A tryptophan on a helix is the landmark of this site on the archaeal twitching motility protein PilT, the target of a 115-residue nanobody. Every structure described here, and every gain, loss or tie in binding, is computed rather than measured.

The target sequence, possibly one domain of the protein: MVMRKMKVVADTNFLLMPFQFKINLDAELRRLFGKYEVYVPSAVLEELENIGATDAKAALKLASRYRVVKCPECMEADECVLWVAKSIGGAVMTNDKVLREWARREGLAVVYMRGKSHLVCDGVQ

The starting nanobody: QVQLVESGGGLVQAGGSLRLSCAASGFTDEIIWMAWYRQAPGKEREWVAAILYAVSLTKYADSVKGRFTISRDNAKNTVYLQMNSLKPEDTAVYYCYVSSRSDYWGQGTQVTVSA

A model of the two together, with the target as the first chain:
Amino acid sequence: MVMRKMKVVADTNFLLMPFQFKINLDAELRRLFGKYEVYVPSAVLEELENIGATDAKAALKLASRYRVVKCPECMEADECVLWVAKSIGGAVMTNDKVLREWARREGLAVVYMRGKSHLVCDGVQ
Amino acid sequence: QVQLVESGGGLVQAGGSLRLSCAASGFTDEIIWMAWYRQAPGKEREWVAAILYAVSLTKYADSVKGRFTISRDNAKNTVYLQMNSLKPEDTAVYYCYVSSRSDYWGQGTQVTVSA
């Protein structure tokens, strides 16, 4: 069996995290999964644009290296993260406890920060 | 190359029904979701309905809930919009949309609902 890429979907606070806590996101994802592909819902980019702070501008630059997926217009960022993750069979990358619990109830794996120093993955597809 | 071919538009009396189809071909990346949008003369294009490609999870604009049904046939890479109880306000050009590695739009099909 050929090892497939792990698909992960980032929310807003997760893209801010590397600049708030000095975490190398790509190094941590490589450590956890080997091969991976990051998806960023368009609603998440819109939230980052609205923040406008220095770390949000850095997060937007980081996000530009990843695959952007358009959200339906009526959809808030949290809902679109789940929408995209369910569609591609991906894990949800979020540090928001409420969104983590929602994703787990939907049967999705989650990736989040522990100890302000590293990432962990919870749940297996 | 990617092609989206819409069909099923036309003229219908208020209260009538139409079924739109959009056949998608030429995709080399996975399709994430498909949708219908519409644009009435002098108005901005608006979202109507969306469906996840991998599962039958759907969403609808409030103005069409209960009257329109989006569905798909993944074997044919085709999305459908069943439009019932049509109103003159539904008159528009209807566009197929596919989300994949990029955004793809059809050329549109005219739906005209007469009073």
């Amino acid at each position: 069996m050929v090892m497939r890429k792990m698909k992960v979907v980032a929310d807003t606070n997760f893209l801010l995290m590397p600049f708030q806590f000095k975490i190398n996101l790509d190094a941590e994802l490589r450590r956890l999964f080997g091969k991976y592909e990051v998806y960023v819902p368009s609603a998440v980019l819109e939230e980052l644009e609205n923040i406008g702070a220095t770390d949000a501008k850095a997060a937007l630059k980081l996000a530009s290296r990843y695959r952007v997926v358009k959200c339906p217009e009526c959809m808030e960022a949290d809902e679109c993260v789940l929408w995209v993750a369910k569609s591609i069979g991906g894990a949800v990358m979020t540090n928001d406890k409420v969104l983590r619990e929602w994703a787990r109830r939907e049967g999705l794996a989650v990736v989040y920060m522990r100890g302000k120093s590293h990432l962990v993955c919870d749940g297996v597809q | 190359q990617v092609q989206l071919v819409e069909s099923g538009g036309g003229l219908v009396q208020a209260g009538g029904s139409l079924r739109l189809s959009c056949a998608a071909s030429g995709f080399t990346d996975e399709i994430i979701w498909m949708a219908w949008y519409r644009q009435a003369p002098g108005k901005e294009r608006e979202w109507v309905a969306a469906i996840l490609y991998a599962v039958s999870l759907t969403k609808y604009a409030d103005s069409v809930k209960g009257r329109f049904t989006i569905s798909r046939d993944n074997a044919k890479n085709t999305v459908y919009l069943q439009m019932n109880s049509l109103k003159p306000e539904d008159t528009a050009v209807y566009y197929c949309y596919v989300s994949s590695r990029s955004d793809y739009w059809g050329q549109g099909t005219q739906v005209t609902v007469s009073a």

Residues are numbered sequentially along each chain, not by an antibody scheme. The target's tryptophan, W83, shares its helix with E79, K86, S87 and I88. Nearby, a strand bearing R67 and V69 runs into a loop from K70 to M75. The nanobody sets CDR2 against the helix, CDR3 near the strand and CDR1 across both helix and loop. Each variant is compared with its parent, the best design up to that point.

The first variant is W33→V + K59→N. In CDR1, W33 hydrogen-bonds to the target's K70 backbone and lies against K70, C71 and P72. In CDR2, K59 touches the target's M75 and W83 and forms a salt bridge with E79. Relative to the parent, the variant is predicted to bind worse. No reliable binding geometry emerges. Both replacements may be too short to keep these contacts, but their effects cannot be separated.

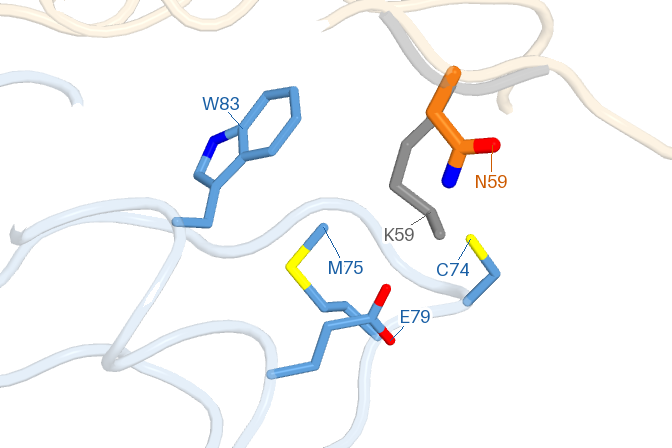
K59→N overlaid on the parent's pose near target M75, E79 and W83, with the old side chain gray, the new one orange and target residues blue. Only one of the repeated predictions is pictured each time, with dashes for its possible hydrogen bonds; only those that persist from model to model count as bonds in the text.

In L52→I + S99→E, the CDR2 leucine being replaced rests on the target's W83 and S87, while the CDR3 serine only grazes V69 and K70. This variant is modelled to bind the target far better, and it becomes the parent. I52 fits against the target's P72, M75 and W83, while E99 lies along V69 and K70 and hydrogen-bonds to the K70 backbone. Different branching at 52 and longer reach at 99 could each contribute.

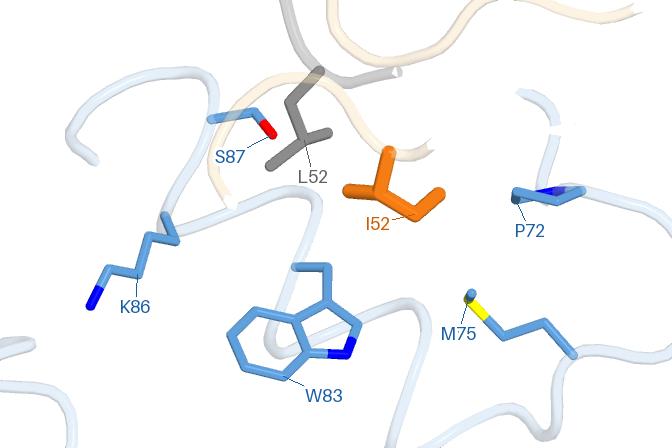
L52→I among target P72, M75, W83, K86 and S87.

I32→Y alters a CDR1 residue nestled against the target's V84, S87 and I88. With this change, computed binding comes out far weaker than for the parent. The nanobody cannot be placed with confidence, suggesting that a large ring with a polar tip suits this mostly aliphatic patch poorly.

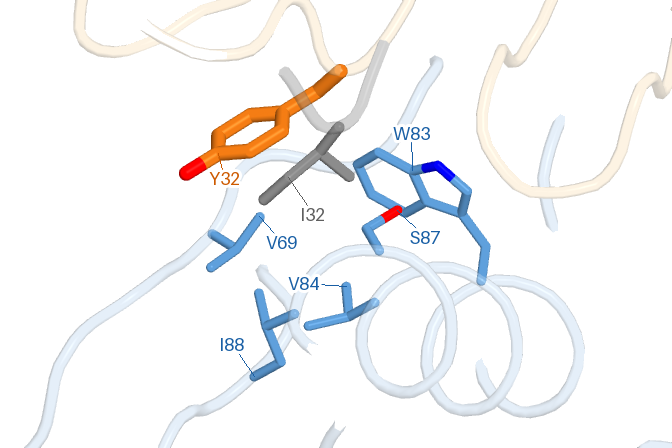
I32→Y beside target V69, V84, S87 and I88.

I52→M + S100→N replaces the isoleucine on the target's P72, M75 and W83, along with a CDR3 serine whose backbone hydrogen-bonds to the target's R67. With this pair, predicted binding weakens. M52 touches W83 and S87, N100 hardly reaches R67, and the binder's I32 loses its helix contacts. Either change might disturb how the loops sit.

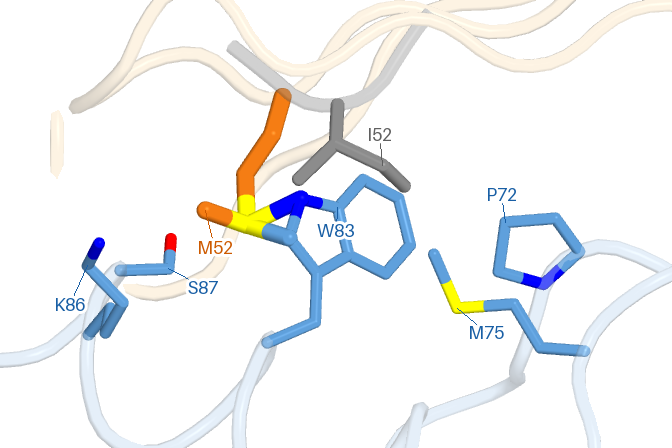
I52→M with target P72, M75, W83 and S87.

Y97→H changes a tyrosine at the base of CDR3 that only brushes the target's K70. The binding estimated for this variant is far weaker than the parent's, and no dependable complex results. So light a contact does not explain the loss, although the tyrosine may support the nanobody's own structure.

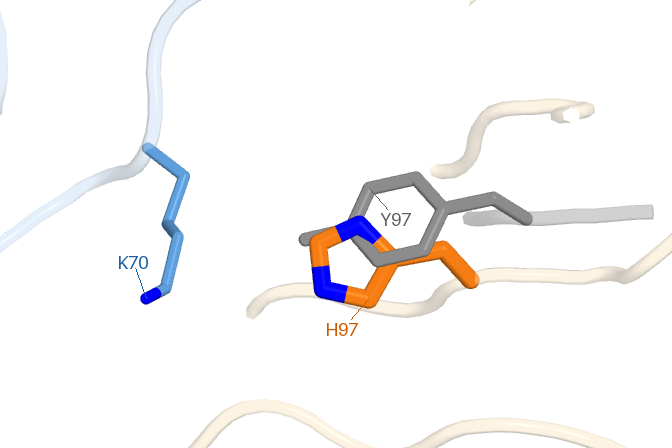
Y97→H next to target K70.

In A54→Y + S102→W, the CDR2 alanine sits against the target's K86 and S87, and the CDR3 serine skims R67. Relative to the parent, the variant is expected to bind worse. Neither new ring finds a lasting partner, and the binder's I32 leaves the target's V84 and S87. The extra bulk seems to unsettle existing packing.

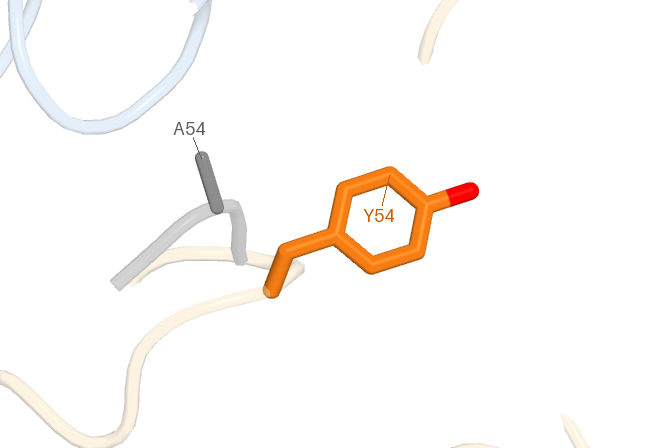
A54→Y, with the parent overlaid on the new pose and no target residue near enough to draw.

I52→R puts a charge where isoleucine meets the target's P72, M75 and W83. The variant is predicted to bind the target far worse. It has no well-defined placement, plausibly because a long side chain ending in a strongly hydrated group is costly to bury among nonpolar residues.

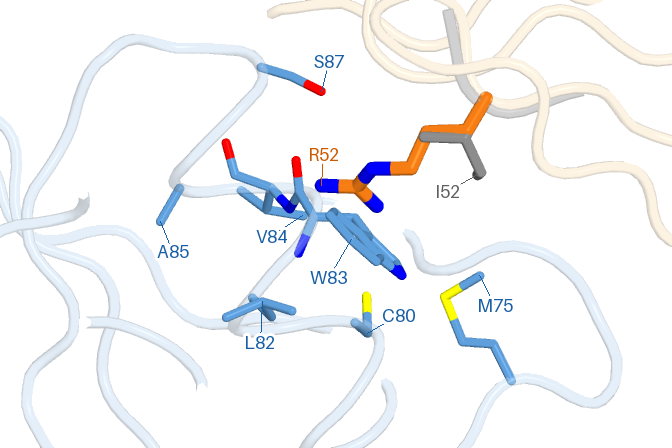
I52→R overlaid on the parent's pose near target M75, W83, V84 and S87.

S100→F replaces the serine that holds the target's R67 through a backbone hydrogen bond. With phenylalanine, modelled binding comes out much weaker than for the parent, and the arrangement of the complex becomes uncertain. A backbone bond still depends on loop shape, which a large ring may distort.

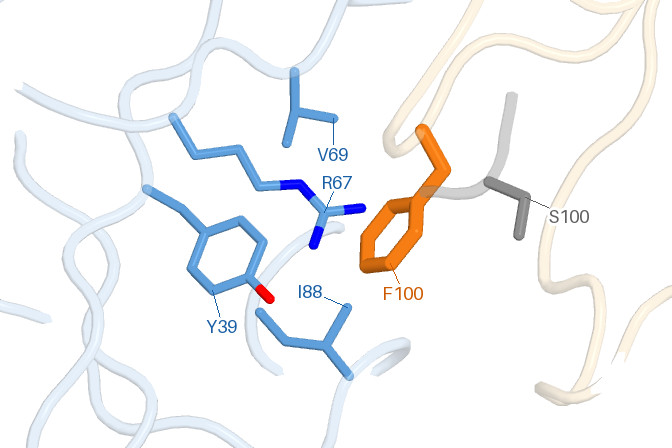
S100→F overlaid on the parent's pose beside target Y39, R67, V69 and I88.

R101→W concerns a CDR3 arginine that lies against the target's R67 and makes a backbone hydrogen bond to it, despite their like charges. With tryptophan, computed binding weakens. W101 reaches the target's Y39, V69 and I88, but the binder's I32, W47 and I52 each lose a contact. Relieving the repulsion apparently does not repay the interactions given up.

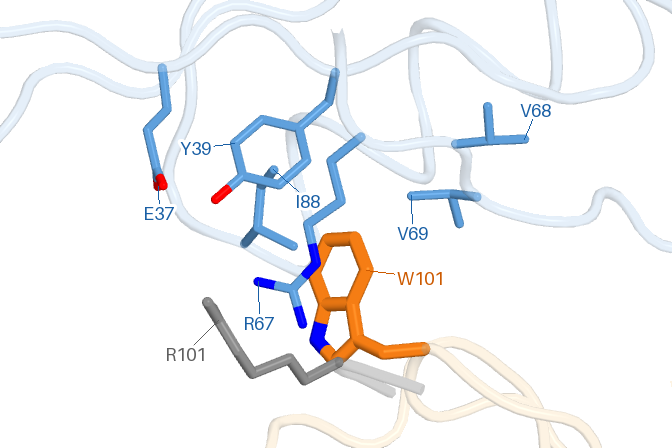
R101→W among target Y39, R67, V69 and I88.

Y97→K + E99→D alters two residues facing the target's K70. Y97 touches it lightly, whereas E99 bonds to its backbone and also contacts V69. The binding predicted here is far weaker than the parent's, with no trustworthy geometry. Aspartate may be too short for the hydrogen bond, but the histidine variant suggests that losing Y97 could be enough.

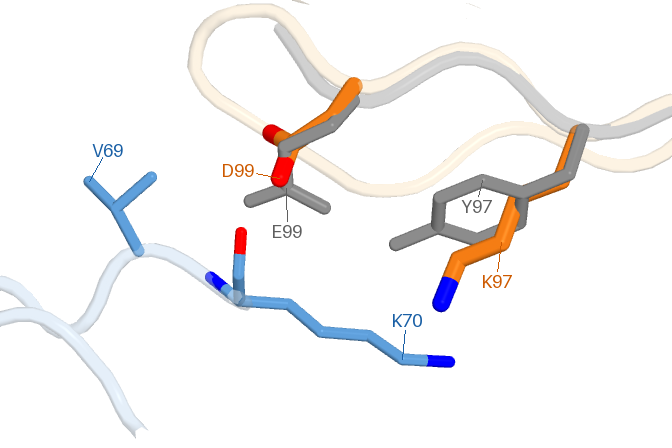
Y97→K + E99→D overlaid on the parent's pose at target V69 and K70.

E30→Q + I32→L changes CDR1, where E30 forms a salt bridge with the target's K7 and I32 meets V84, S87 and I88. Relative to the parent, this variant is computed to bind far worse. Q30 instead hydrogen-bonds to the target's S87 backbone, L32 moves to W83, and the binder's S100 loses its bond to R67. Removing the charge may release an anchor, though neither change is tested alone here.

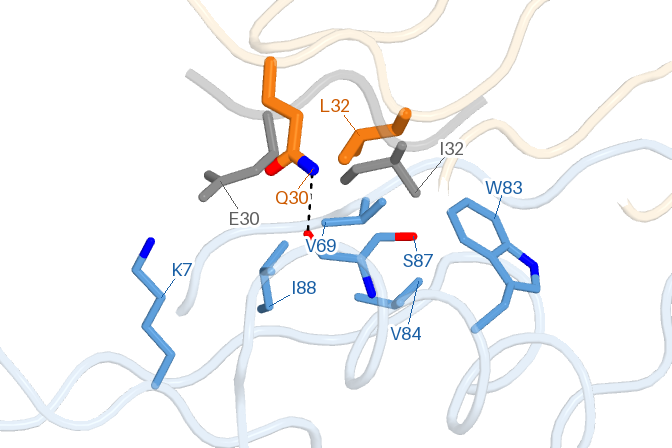
E30→Q + I32→L with target K7, W83, V84, S87 and I88.

I52→A + E99→Q trims the residue on the target's P72, M75 and W83 and neutralizes the one bonded to the K70 backbone. The variant is predicted to bind about as well, and the parent is retained. A52 keeps only the W83 contact and Q99 only that with V69. The binder's W33 and A50 gain contacts with W83, so neighbors may compensate.

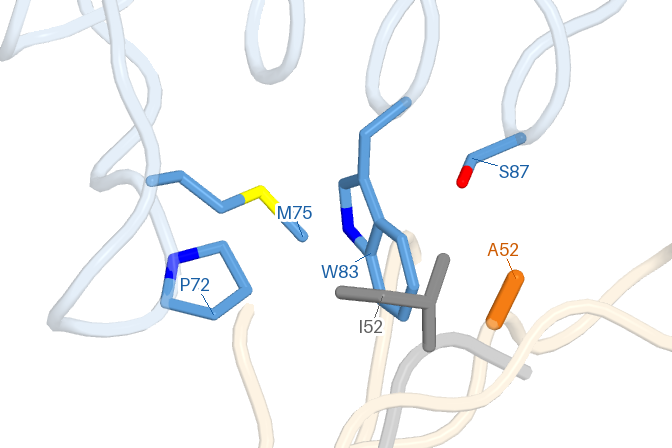
I52→A beside target P72, M75, W83 and S87.

In A50→R + E99→D, the CDR2 alanine just reaches the target's P72, and the glutamate runs along V69 and K70. With both changes, estimated binding comes out far weaker than for the parent. No convincing complex is found. Arginine may crowd the interface or aspartate may fall short; since D99 again has a companion change, its share is unknown.

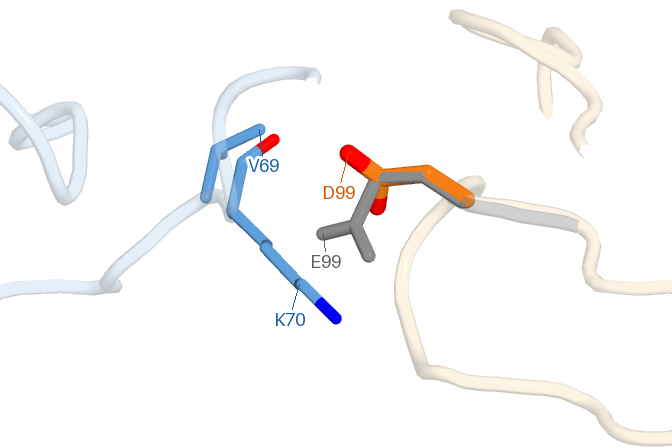
E99→D overlaid on the parent's pose at target V69 and K70.

W33→S + I52→A shrinks the tryptophan spanning the target's K70 to P72 and the isoleucine on P72, M75 and W83. With this pair, predicted binding weakens sharply. The nanobody shifts, S33 has no stable partner, and A52 touches the target's S87. Because alanine at 52 is tolerated alongside Q99, the missing tryptophan is the likelier cause.

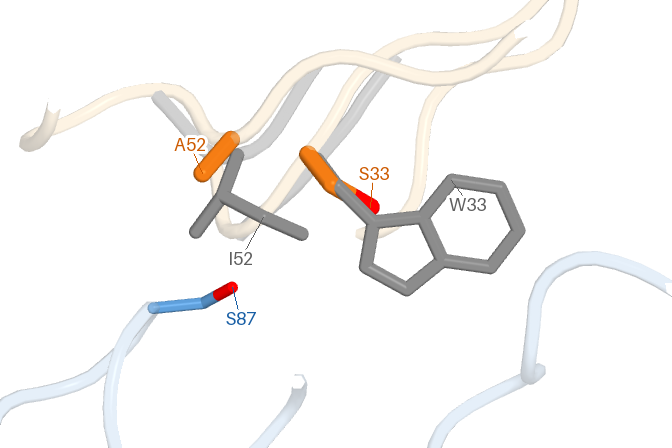
W33→S + I52→A near target S87, with the parent overlaid on the new pose.

V55→T + L57→D makes CDR2 more polar. V55 leans on the target's W83, and L57 has only glancing contact with M75, E79 and W83. The binding computed for this variant is stronger than the parent's, so both changes are carried forward. D57 forms a salt bridge with the target's K86, which T55 grazes. The binder's W33 and A50 close onto W83, although I32 loses the target's V84 and I88. The new charge pair is a plausible source of the gain, but threonine may also contribute.

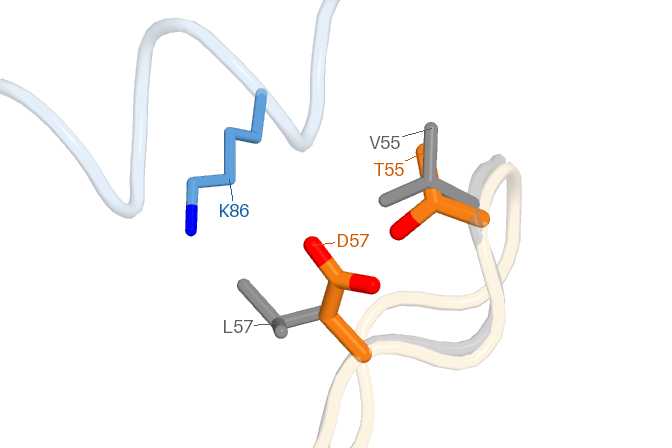
V55→T + L57→D at target K86, with the parent overlaid on the new pose.

I32→L changes a residue that now touches the target's V69 and S87. Relative to the parent, the variant is predicted to bind better, and it is kept. Leucine preserves both contacts and adds the target's I88, probably because it branches farther from the backbone. Its earlier result in combination may therefore reflect E30→Q, the different CDR2, or both.

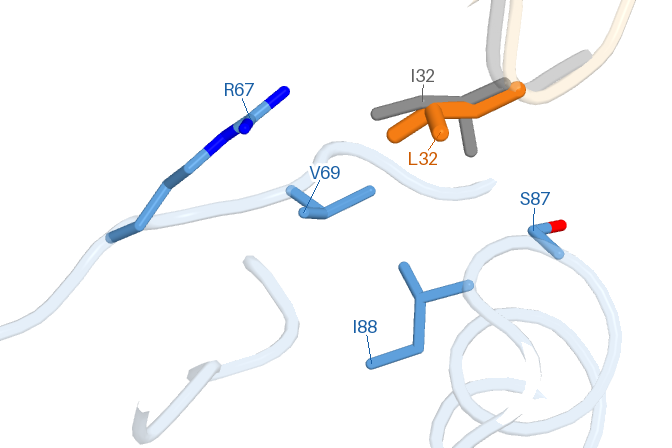
I32→L among target R67, V69, S87 and I88.

W33→K replaces a residue that hydrogen-bonds to the target's K70 backbone and covers K70, C71, P72 and W83. The variant is modelled to bind the target far worse and has no reliable placement. Lysine can donate a hydrogen bond, but presumably cannot replace the broad, flat surface of the indole.

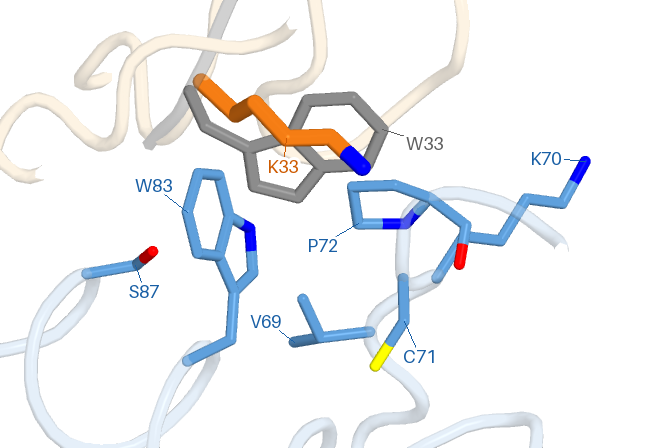
W33→K overlaid on the parent's pose near target K70, C71, P72 and W83.

The best design overall carries I32→L + L52→I + V55→T + L57→D + S99→E. It is predicted to bind far better than the starting nanobody, and its interface is modelled with confidence.

Its sequence: QVQLVESGGGLVQAGGSLRLSCAASGFTDEILWMAWYRQAPGKEREWVAAIIYATSDTKYADSVKGRFTISRDNAKNTVYLQMNSLKPEDTAVYYCYVESRSDYWGQGTQVTVSA

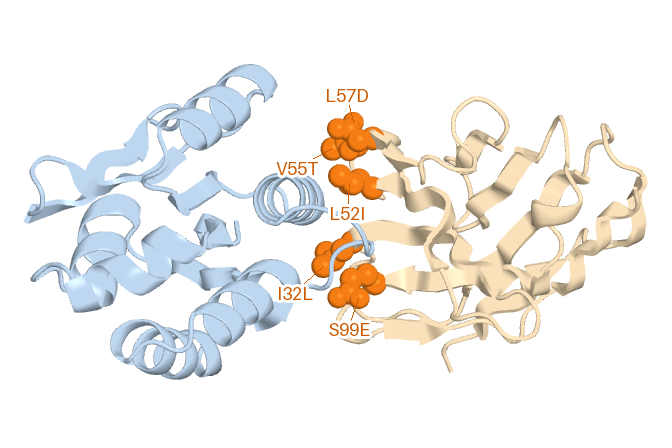
The final complex, with the target pale blue, the binder pale orange and side chains that differ from the start as orange spheres.

Against this target, the predictions favor a closely fitted nonpolar center bordered by complementary charges. At the center, the binder's W33 spans the target's K70 to P72 loop and W83, and every variant that removes it fares worse. Position 32 favors an aliphatic side chain, with leucine preferred in the final setting against the target's V69, S87 and I88. Compact nonpolar residues at binder positions 50 and 52 suit W83.

Around the edge, the favored design pairs the binder's E30, D57, K59 and D103 with the target's K7, K86, E79 and K70, respectively. In CDR3, it uses glutamate at 99 to reach the target's K70 backbone, although glutamine is tolerated together with A52. It also keeps serine at 100 and arginine at 101 beside the target's R67, and tyrosine at 97 despite its slight contact.

The predictions argue against aromatic bulk at binder positions 32, 100 and 101, or at 54 and 102 together, and against positive charge at 33 or 52. Arginine at 50, aspartate at 99 and loss of the charge at 30 also warrant caution, though each is seen only alongside another change.